Client: The target is ribonuclease VapC: MRFVDANVFIYVLVGSPREDYETARRILRRIEGGEEAITSTAILQEVIDWLEYNGRRREVGDFLKAVNSYLTLRKASPTWEDMLSALDRMEEADLDYVDALTLQIMAREGVEEIYSNDRDFDRVPGVRRIWR

The starting antibody Fv, numbered sequentially along its heavy (HC) and light (LC) chains, is: VH: QVQLQQSDAELVKPGASVKISCKASGYILPRDRIHWVKQKPEQGLEWIGYINPNSGRTKYNEKFKGKATLTADKSSSTAYMQLNSLTSEDSAVYFCKMNHDDYWGQGTTLTVSS VL: DIVMTQSQKFMSTSLGNRVSVTCKASQNIGSNLAWFQQKPGQSPKTLIYSASTRASGVPDRFTGSGSGTDFTLTINNVQSEDLAEYFCQQYANRSWTFGGGTKLEIK

Co-folded model of the target and the binder:
Amino acid sequence: MRFVDANVFIYVLVGSPREDYETARRILRRIEGGEEAITSTAILQEVIDWLEYNGRRREVGDFLKAVNSYLTLRKASPTWEDMLSALDRMEEADLDYVDALTLQIMAREGVEEIYSNDRDFDRVPGVRRIWR
Amino acid sequence: QVQLQQSDAELVKPGASVKISCKASGYILPRDRIHWVKQKPEQGLEWIGYINPNSGRTKYNEKFKGKATLTADKSSSTAYMQLNSLTSEDSAVYFCKMNHDDYWGQGTTLTVSS
Amino acid sequence: DIVMTQSQKFMSTSLGNRVSVTCKASQNIGSNLAWFQQKPGQSPKTLIYSASTRASGVPDRFTGSGSGTDFTLTINNVQSEDLAEYFCQQYANRSWTFGGGTKLEIK
């Protein structure tokens, strides 16, 4: 099972650059086809914030409906304990807080692989970044 | 493809300041960083620092603290690098690059001439 | 800082030959290494990232290998358009450092 990072959703929403869009689209099609995957409500919030910031607020409802339609995509919510524990992870691999929180949720859920174009995850021992 | 367009070459006098721009032609993702790199012909490449245009968060190479100031305008998808107290050692080509992009900006040549 | 060393400043070869450009990190960086090509008068272009993954559009004749501290860019079947300088870069943290570069000359 693999965690789905925000950039997977965003590349599909943007449609560019072409290669990143095509990669992200293939990832989501595998999940639509029944691949078990997980994301977090923090990641989905980041996508929503990005839509609003870019003048695309009217698409938020449709985005959430699309995510809800992925039957094999689980949505984990951060706990307060996750938020506190993520601080230790920020320094471990020189990560932004959102990345560190993602790693904490992945650890709690027993997930070792992440769909992401963010090469920062390549610095994390025990985590395998997938961009294909 | 995200393209980075940098401002034109500059010819300036010692002691002046200059502000170089780097405009992204596409969307900037929430955790994207724009990095700045200095290149002198025989000294290779030096990392100056980065900015996340969304948060304004920066990190600098210690060598360039006080020399370079990185800013960004989210609404125009533009990052800026200001170089202060210019000397001949600041004459170089300056590049910007997205952290995940495989292409660099076209470069901005700065000439500091006495 | 993580020091990146390219001991070969210049290399000369003929069309069709194979060349290897080396890069050494001062500490273990895993596979967090990129190679890029800079042709005269142009911006750098990424050839390889993650030590061995070719960037999009990069010919198969470019291959990257190594991990930890020792890395190699191999150019098979050298073409005239490969006249360039080749740099390694570590991104094991967000404070990038670069090798000194290797200029490839084609006879």
């Amino acid at each position: 099972m693999r965690f789905v990072d925000a950039n997977v959703f965003i590349y599909v929403l943007v449609g560019s650059p072409r290669e990143d869009y095509e990669t992200a689209r293939r990832i989501l099609r595998r999940i639509e086809g029944g691949e078990e995957a997980i994301t977090s409500t923090a990641i989905l919030q980041e996508v929503i914030d990005w839509l609003e910031y870019n003048g695309r607020r009217r698409e938020v409802g449709d985005f959430l409906k699309a995510v809800n339609s992925y039957l094999t995509l689980r949505k984990a919510s951060p706990t307060w304990e996750d938020m506190l524990s993520a601080l230790d992870r920020m320094e471990e691999a020189d990560l932004d807080y959102v990345d560190a929180l993602t790693l904490q949720i992945m650890a709690r859920e027993g997930v070792e692989e992440i769909y992401s174009n963010d090469r920062d995850f390549d610095r994390v021992p025990g985590v395998r970044r997938i961009w294909r | 493809q995200v393209q980075l367009q940098q401002s034109d070459a500059e010819l300036v006098k010692p002691g002046a300041s200059v502000k170089i721009s780097c405009k992204a032609s596409g969307y900037i993702l929430p955790r994207d960083r724009i990095h700045w790199v200095k290149q002198k012909p025989e000294q290779g490449l030096e990392w100056i620092g980065y900015i996340n245009p969304n948060s304004g968060r920066t990190k600098y190479n210690e060598k360039f603290k006080g020399k370079a100031t990185l800013t960004a305008d989210k609404s125009s998808s533009t990052a800026y690098m200001q170089l202060n107290s210019l000397t001949s050692e600041d004459s170089a080509v300056y590049f910007c690059k997205m952290n995940h992009d495989d292409y660099w900006g076209q470069g901005t040549t700065l000439t500091v001439s006495s | 800082d993580i020091v990146m060393t390219q001991s070969q400043k210049f290399m000369s070869t003929s069309l069709g030959n194979r060349v290897s450009v080396t890069c050494k990190a001062s500490q273990n960086i895993g596979s967090n290494l990129a190679w890029f090509q800079q042709k005269p008068g142009q911006s750098p272009k990424t050839l390889i990232y993650s030590a061995s993954t070719r960037a999009s559009g990069v010919p198969d004749r470019f291959t990257g290998s190594g991990s930890g501290t020792d890395f190699t860019l191999t150019i098979n079947n050298v073409q005239s358009e490969d006249l360039a300088e080749y740099f390694c870069q570590q991104y094991a943290n967000r404070s990038w450092t670069f090798g000194g570069g290797t200029k490839l000359e084609i006879k």

Consultant: However plausible they seem, all structures and binding effects here are computed, not measured.

Client: What does HC Y27K + LC Y49L do?

Consultant: Predicted binding is greatly reduced. HC Y27 lies against target V14, W50 and N54, whereas lysine keeps only V14, and neighbouring HC I28 loses its backbone hydrogen bond to target W50. LC 49 touches target R119 either way, so the lost HC ring is the likelier cause.

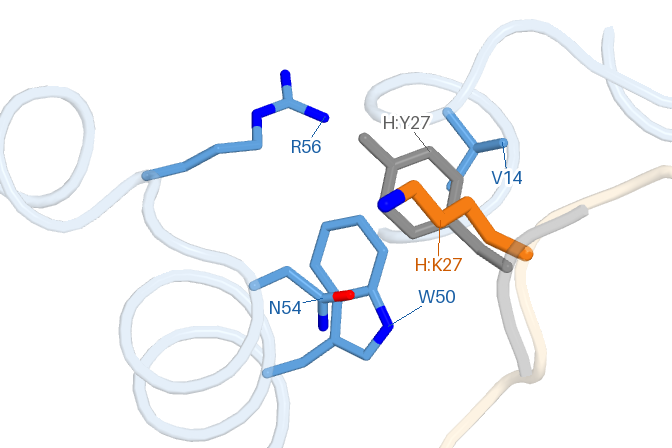
HC Y27K beside target V14, W50 and N54, with the old side chain gray, the new one orange and target residues blue. These views use one predicted model apiece and draw its polar contacts as dashes; the discussion ignores those that don't recur across predictions.

Client: And HC P30L?

Consultant: This design is expected to be a much weaker binder. The proline nestles against target I10, E46 and W50. Leucine yields no reliable pose, so I can only infer that proline's compact shape or rigid backbone suits this spot.

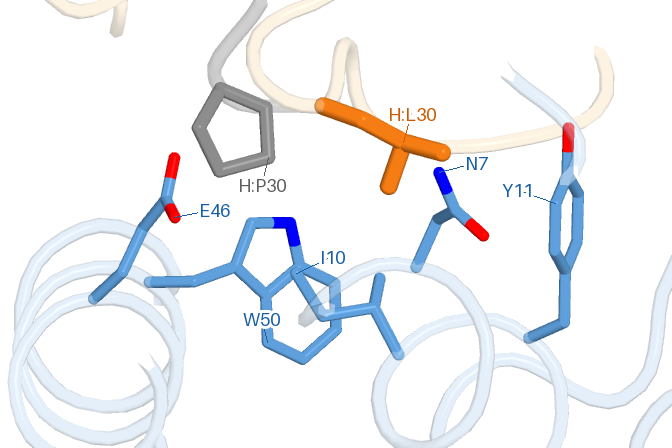
HC P30L near target I10, E46 and W50.

Client: What about HC Y27D + LC Y91W + LC R94L?

Consultant: It is predicted to bind far more weakly. HC D27 hardly reaches the target patch that tyrosine covered. LC W91 gains contact with target R119 and D122, while LC L94 gives up salt bridges to target D94 and D96. Putting a short acid beside the largely nonpolar patch is plausibly costly, though no mutation is isolated.

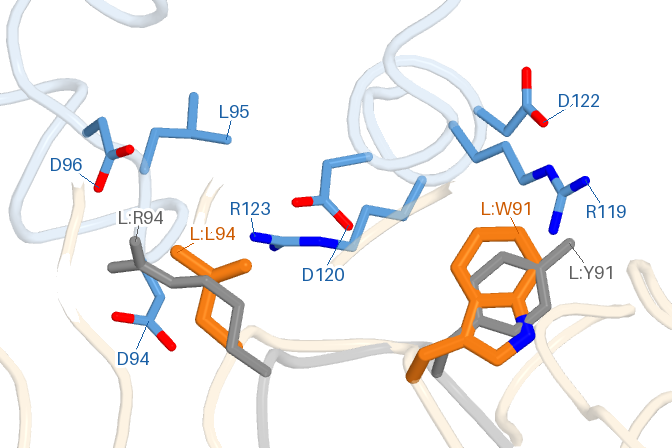
LC R94L and LC Y91W among target D94, D96, R119 and D122.

Client: How does HC R33K + HC N54D fare?

Consultant: The predicted effect is strongly negative. HC K33 keeps the salt bridge to target D120 and adds one to D96, while HC 54 loses only a glancing contact with target Y53. Elsewhere, bridges from HC D102 to target R119 and LC R94 to target D94 disappear. The local contacts don't explain so large a drop.

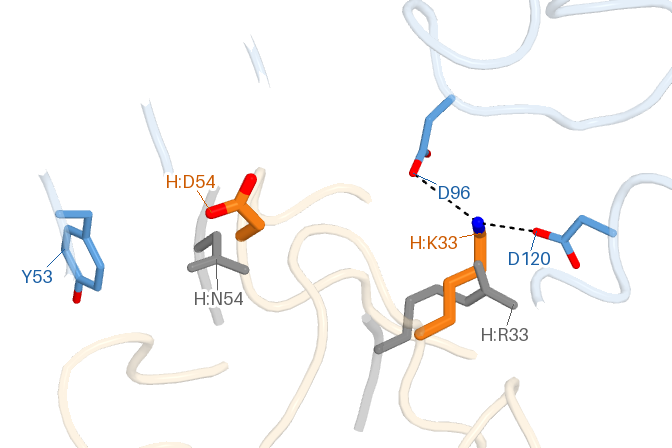
HC R33K and HC N54D with target Y53, D96 and D120.

Client: And HC Y27I alone?

Consultant: Predicted binding is reduced. Isoleucine still meets target V14 and W50 but not N54. Being hydrophobic is apparently not enough, and tyrosine's broad ring may cover this surface better.

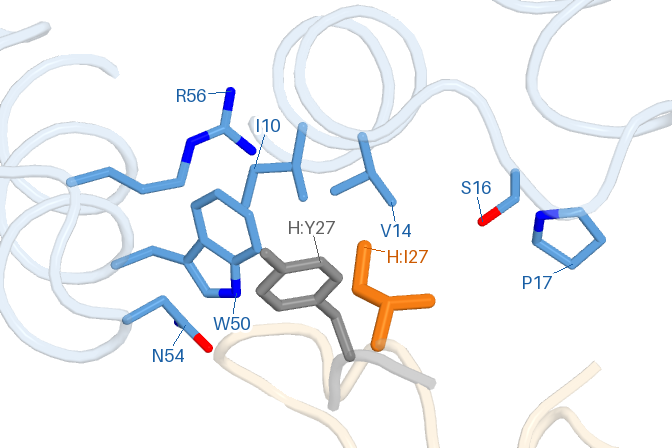
HC Y27I beside target V14, W50 and N54.

Client: What happens with HC H100I?

Consultant: It is predicted to bind more tightly and becomes the baseline. Histidine only grazes the target, whereas isoleucine settles against target N117 and D118, suggesting a better fit. Next door, HC D101 gains a hydrogen bond to target Y11 but also sits near the like-charged target D20. The improvement comes despite lost salt bridges from HC R31 to target D118 and LC R94 to target D94.

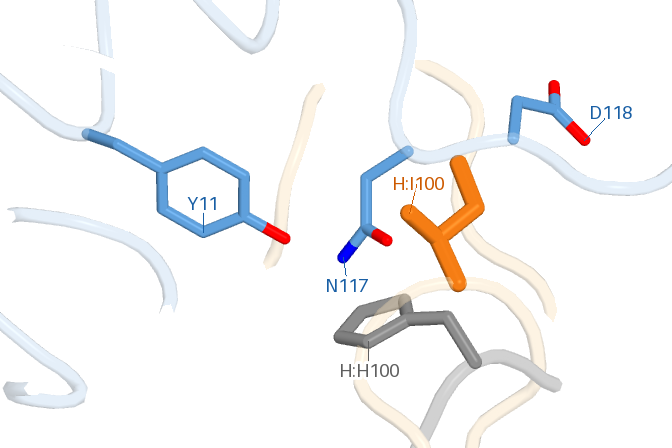
HC H100I with target Y11, N117 and D118.

Client: How about HC P30G + HC D102L?

Consultant: Predicted binding is sharply reduced against the new baseline. The mutations remove the proline ring that rests on target I10, E46 and W50, and the acid that pairs with target R119. Glycine may also loosen the loop, but no dependable pose emerges, and either mutation could be responsible.

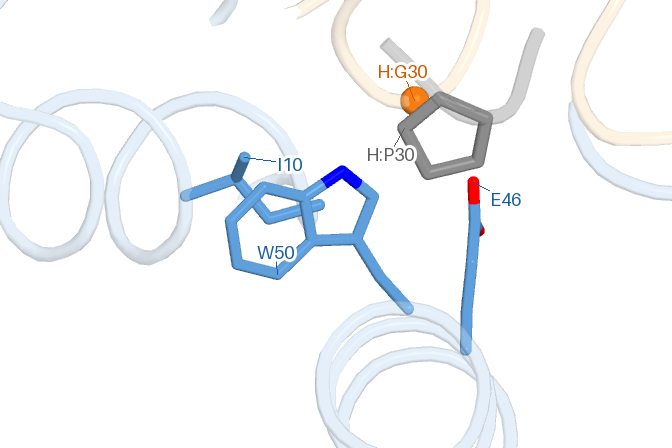
HC P30G near target I10, E46 and W50.

Client: And HC R31N + HC Y103M + LC Y49W?

Consultant: Predicted binding is essentially unchanged, so the baseline stays. HC R31 forms salt bridges with target D5, E46 and D99, while asparagine makes only a hydrogen bond to that D99. HC M103 has no steady contact, and LC W49 lies on target R119 as tyrosine did. New contacts, including a bridge from HC R33 to target D118, may compensate.

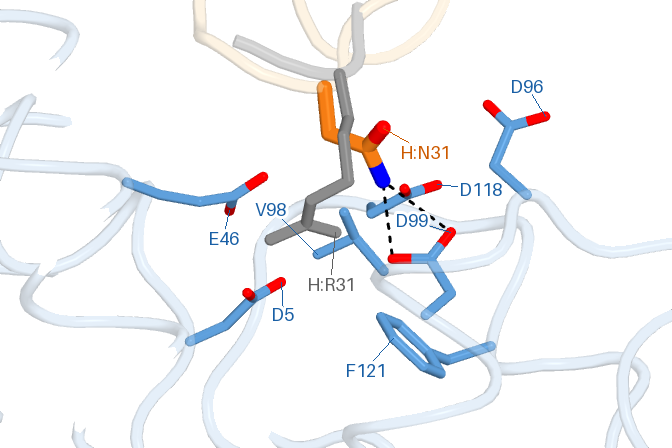
HC R31N among target D5, E46 and D99.

Client: What does HC R33K + HC D101G + LC R94V give?

Consultant: It is expected to be a stronger binder, and all three mutations carry forward. HC K33 retains the bridge to target D120. HC G101 loses the hydrogen bond to target Y11 but removes an acid near target D20. LC V94 still touches target D94, shedding both arginine's salt bridges and its positive charge near target R123. Less repulsion may explain the gain, but no single mutation can take the credit.

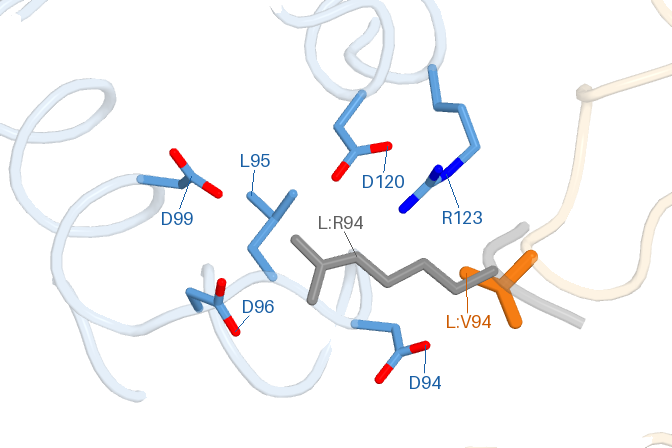
LC R94V beside target D94, D96 and R123.

Client: What about HC Y27K + HC L29H?

Consultant: The predicted effect is large and negative. HC Y27 and L29 together cover target N7, I10, Y11, V14 and W50. Their replacements offer hydrogen bonds to target W50 and E46, probably a poor exchange for that mostly hydrophobic packing. The bridge from HC D102 to target R119 also goes.

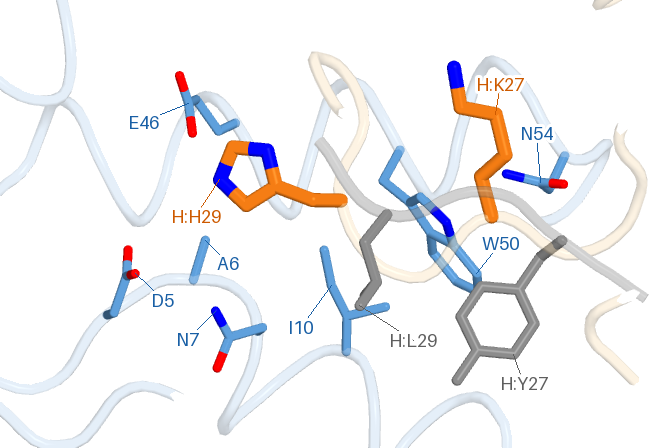
HC Y27K and HC L29H with target N7, I10, E46 and W50.

Client: And LC N32V + LC S50Y?

Consultant: Predicted binding is improved, and both join the baseline. The old residues each hydrogen-bond to target D122. Valine and tyrosine lie against it without those bonds, and the tyrosine reaches target R128 too. Target R119 trades contact with LC Y49 for a hydrogen bond to LC Q89. Wider surface coverage plausibly accounts for the pair's benefit.

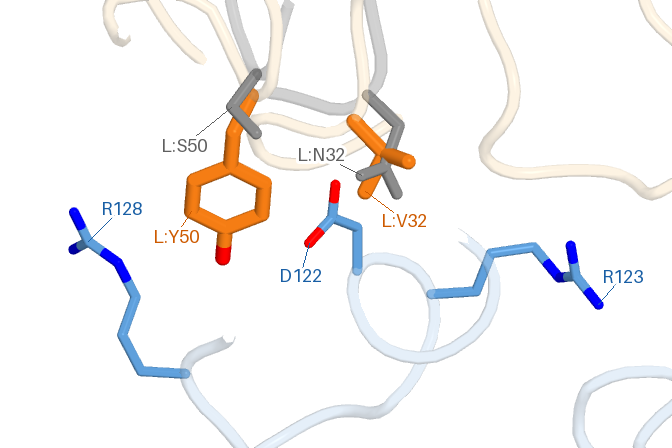
LC N32V and LC S50Y near target D122, R123 and R128.

Client: How does HC R57S compare?

Consultant: The predicted effect is about neutral, and it isn't kept. Arginine bridges to target D94 and D96, whereas serine makes no lasting contact. Those bridges may barely repay the cost of pulling charges away from water.

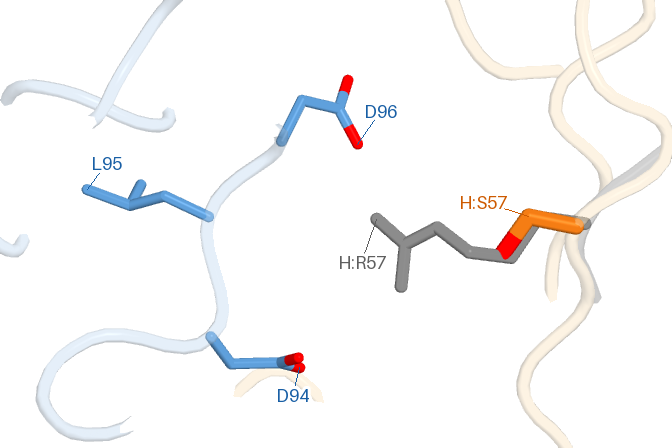
HC R57S beside target D94, L95 and D96.

Client: What about the reversion LC V94R?

Consultant: It is predicted to bind about as tightly, so valine stays. Arginine forms bridges to target D94 and D96 but again approaches target R123, and these effects may cancel. This hints that the earlier triple mutation owed its gain more to its HC changes, though the background now differs.

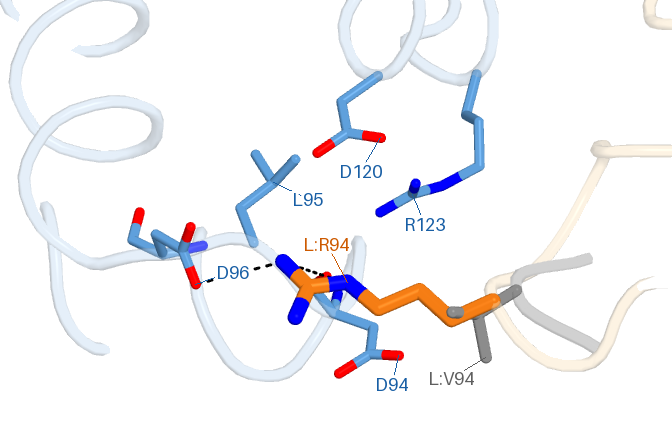
LC V94R among target D94, D96 and R123.

Client: And LC A34D + LC Y49Q?

Consultant: Predicted binding is about the same, and the baseline holds. Both old residues only brush the target. LC D34 now forms a salt bridge with target R119 and LC Q49 rests against that arginine, but its hydrogen bond to LC Q89 is lost, perhaps offsetting the gains.

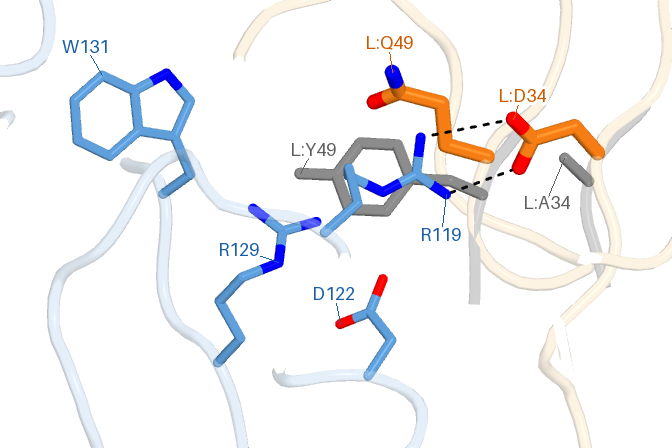
LC Y49Q and LC A34D with target R119, D122, R129 and W131.

Client: Which design is best overall?

Consultant: The one carrying HC R33K + HC H100I + HC D101G + LC N32V + LC S50Y + LC R94V. It is predicted to bind far more tightly than the start, with a confidently modelled interface: VH: QVQLQQSDAELVKPGASVKISCKASGYILPRDKIHWVKQKPEQGLEWIGYINPNSGRTKYNEKFKGKATLTADKSSSTAYMQLNSLTSEDSAVYFCKMNIGDYWGQGTTLTVSS VL: DIVMTQSQKFMSTSLGNRVSVTCKASQNIGSVLAWFQQKPGQSPKTLIYYASTRASGVPDRFTGSGSGTDFTLTINNVQSEDLAEYFCQQYANVSWTFGGGTKLEIK

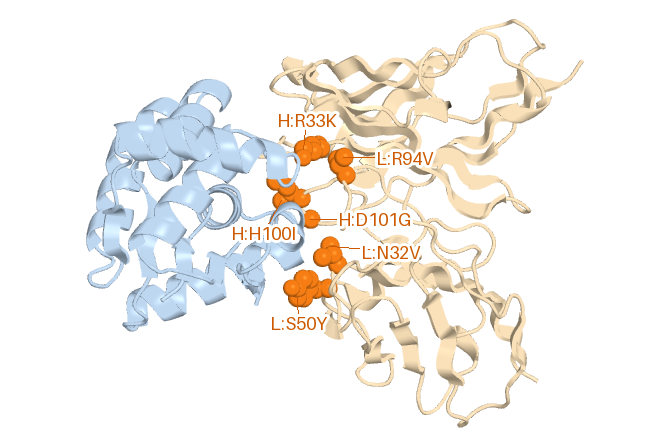
The final complex, with the target pale blue, the binder pale orange and side chains that differ from the start as orange spheres.

Client: So what does this target want?

Consultant: The predictions favor an aromatic HC Y27, a hydrophobic HC L29 and a compact HC P30 on the patch around target I10, V14 and W50. They also favor HC I100 against target N117 and D118 and, as a pair, LC V32 and Y50 around target D122. HC K33 and G101 are supported only as part of a group.

HC R31 and K33 meet target acids, and HC D102 meets target R119, but extra salt bridges don't reliably improve predicted binding: HC 57 and LC 94 do about as well without arginine. Above all, the predictions argue against replacing HC P30 or putting charged or polar residues on the hydrophobic patch.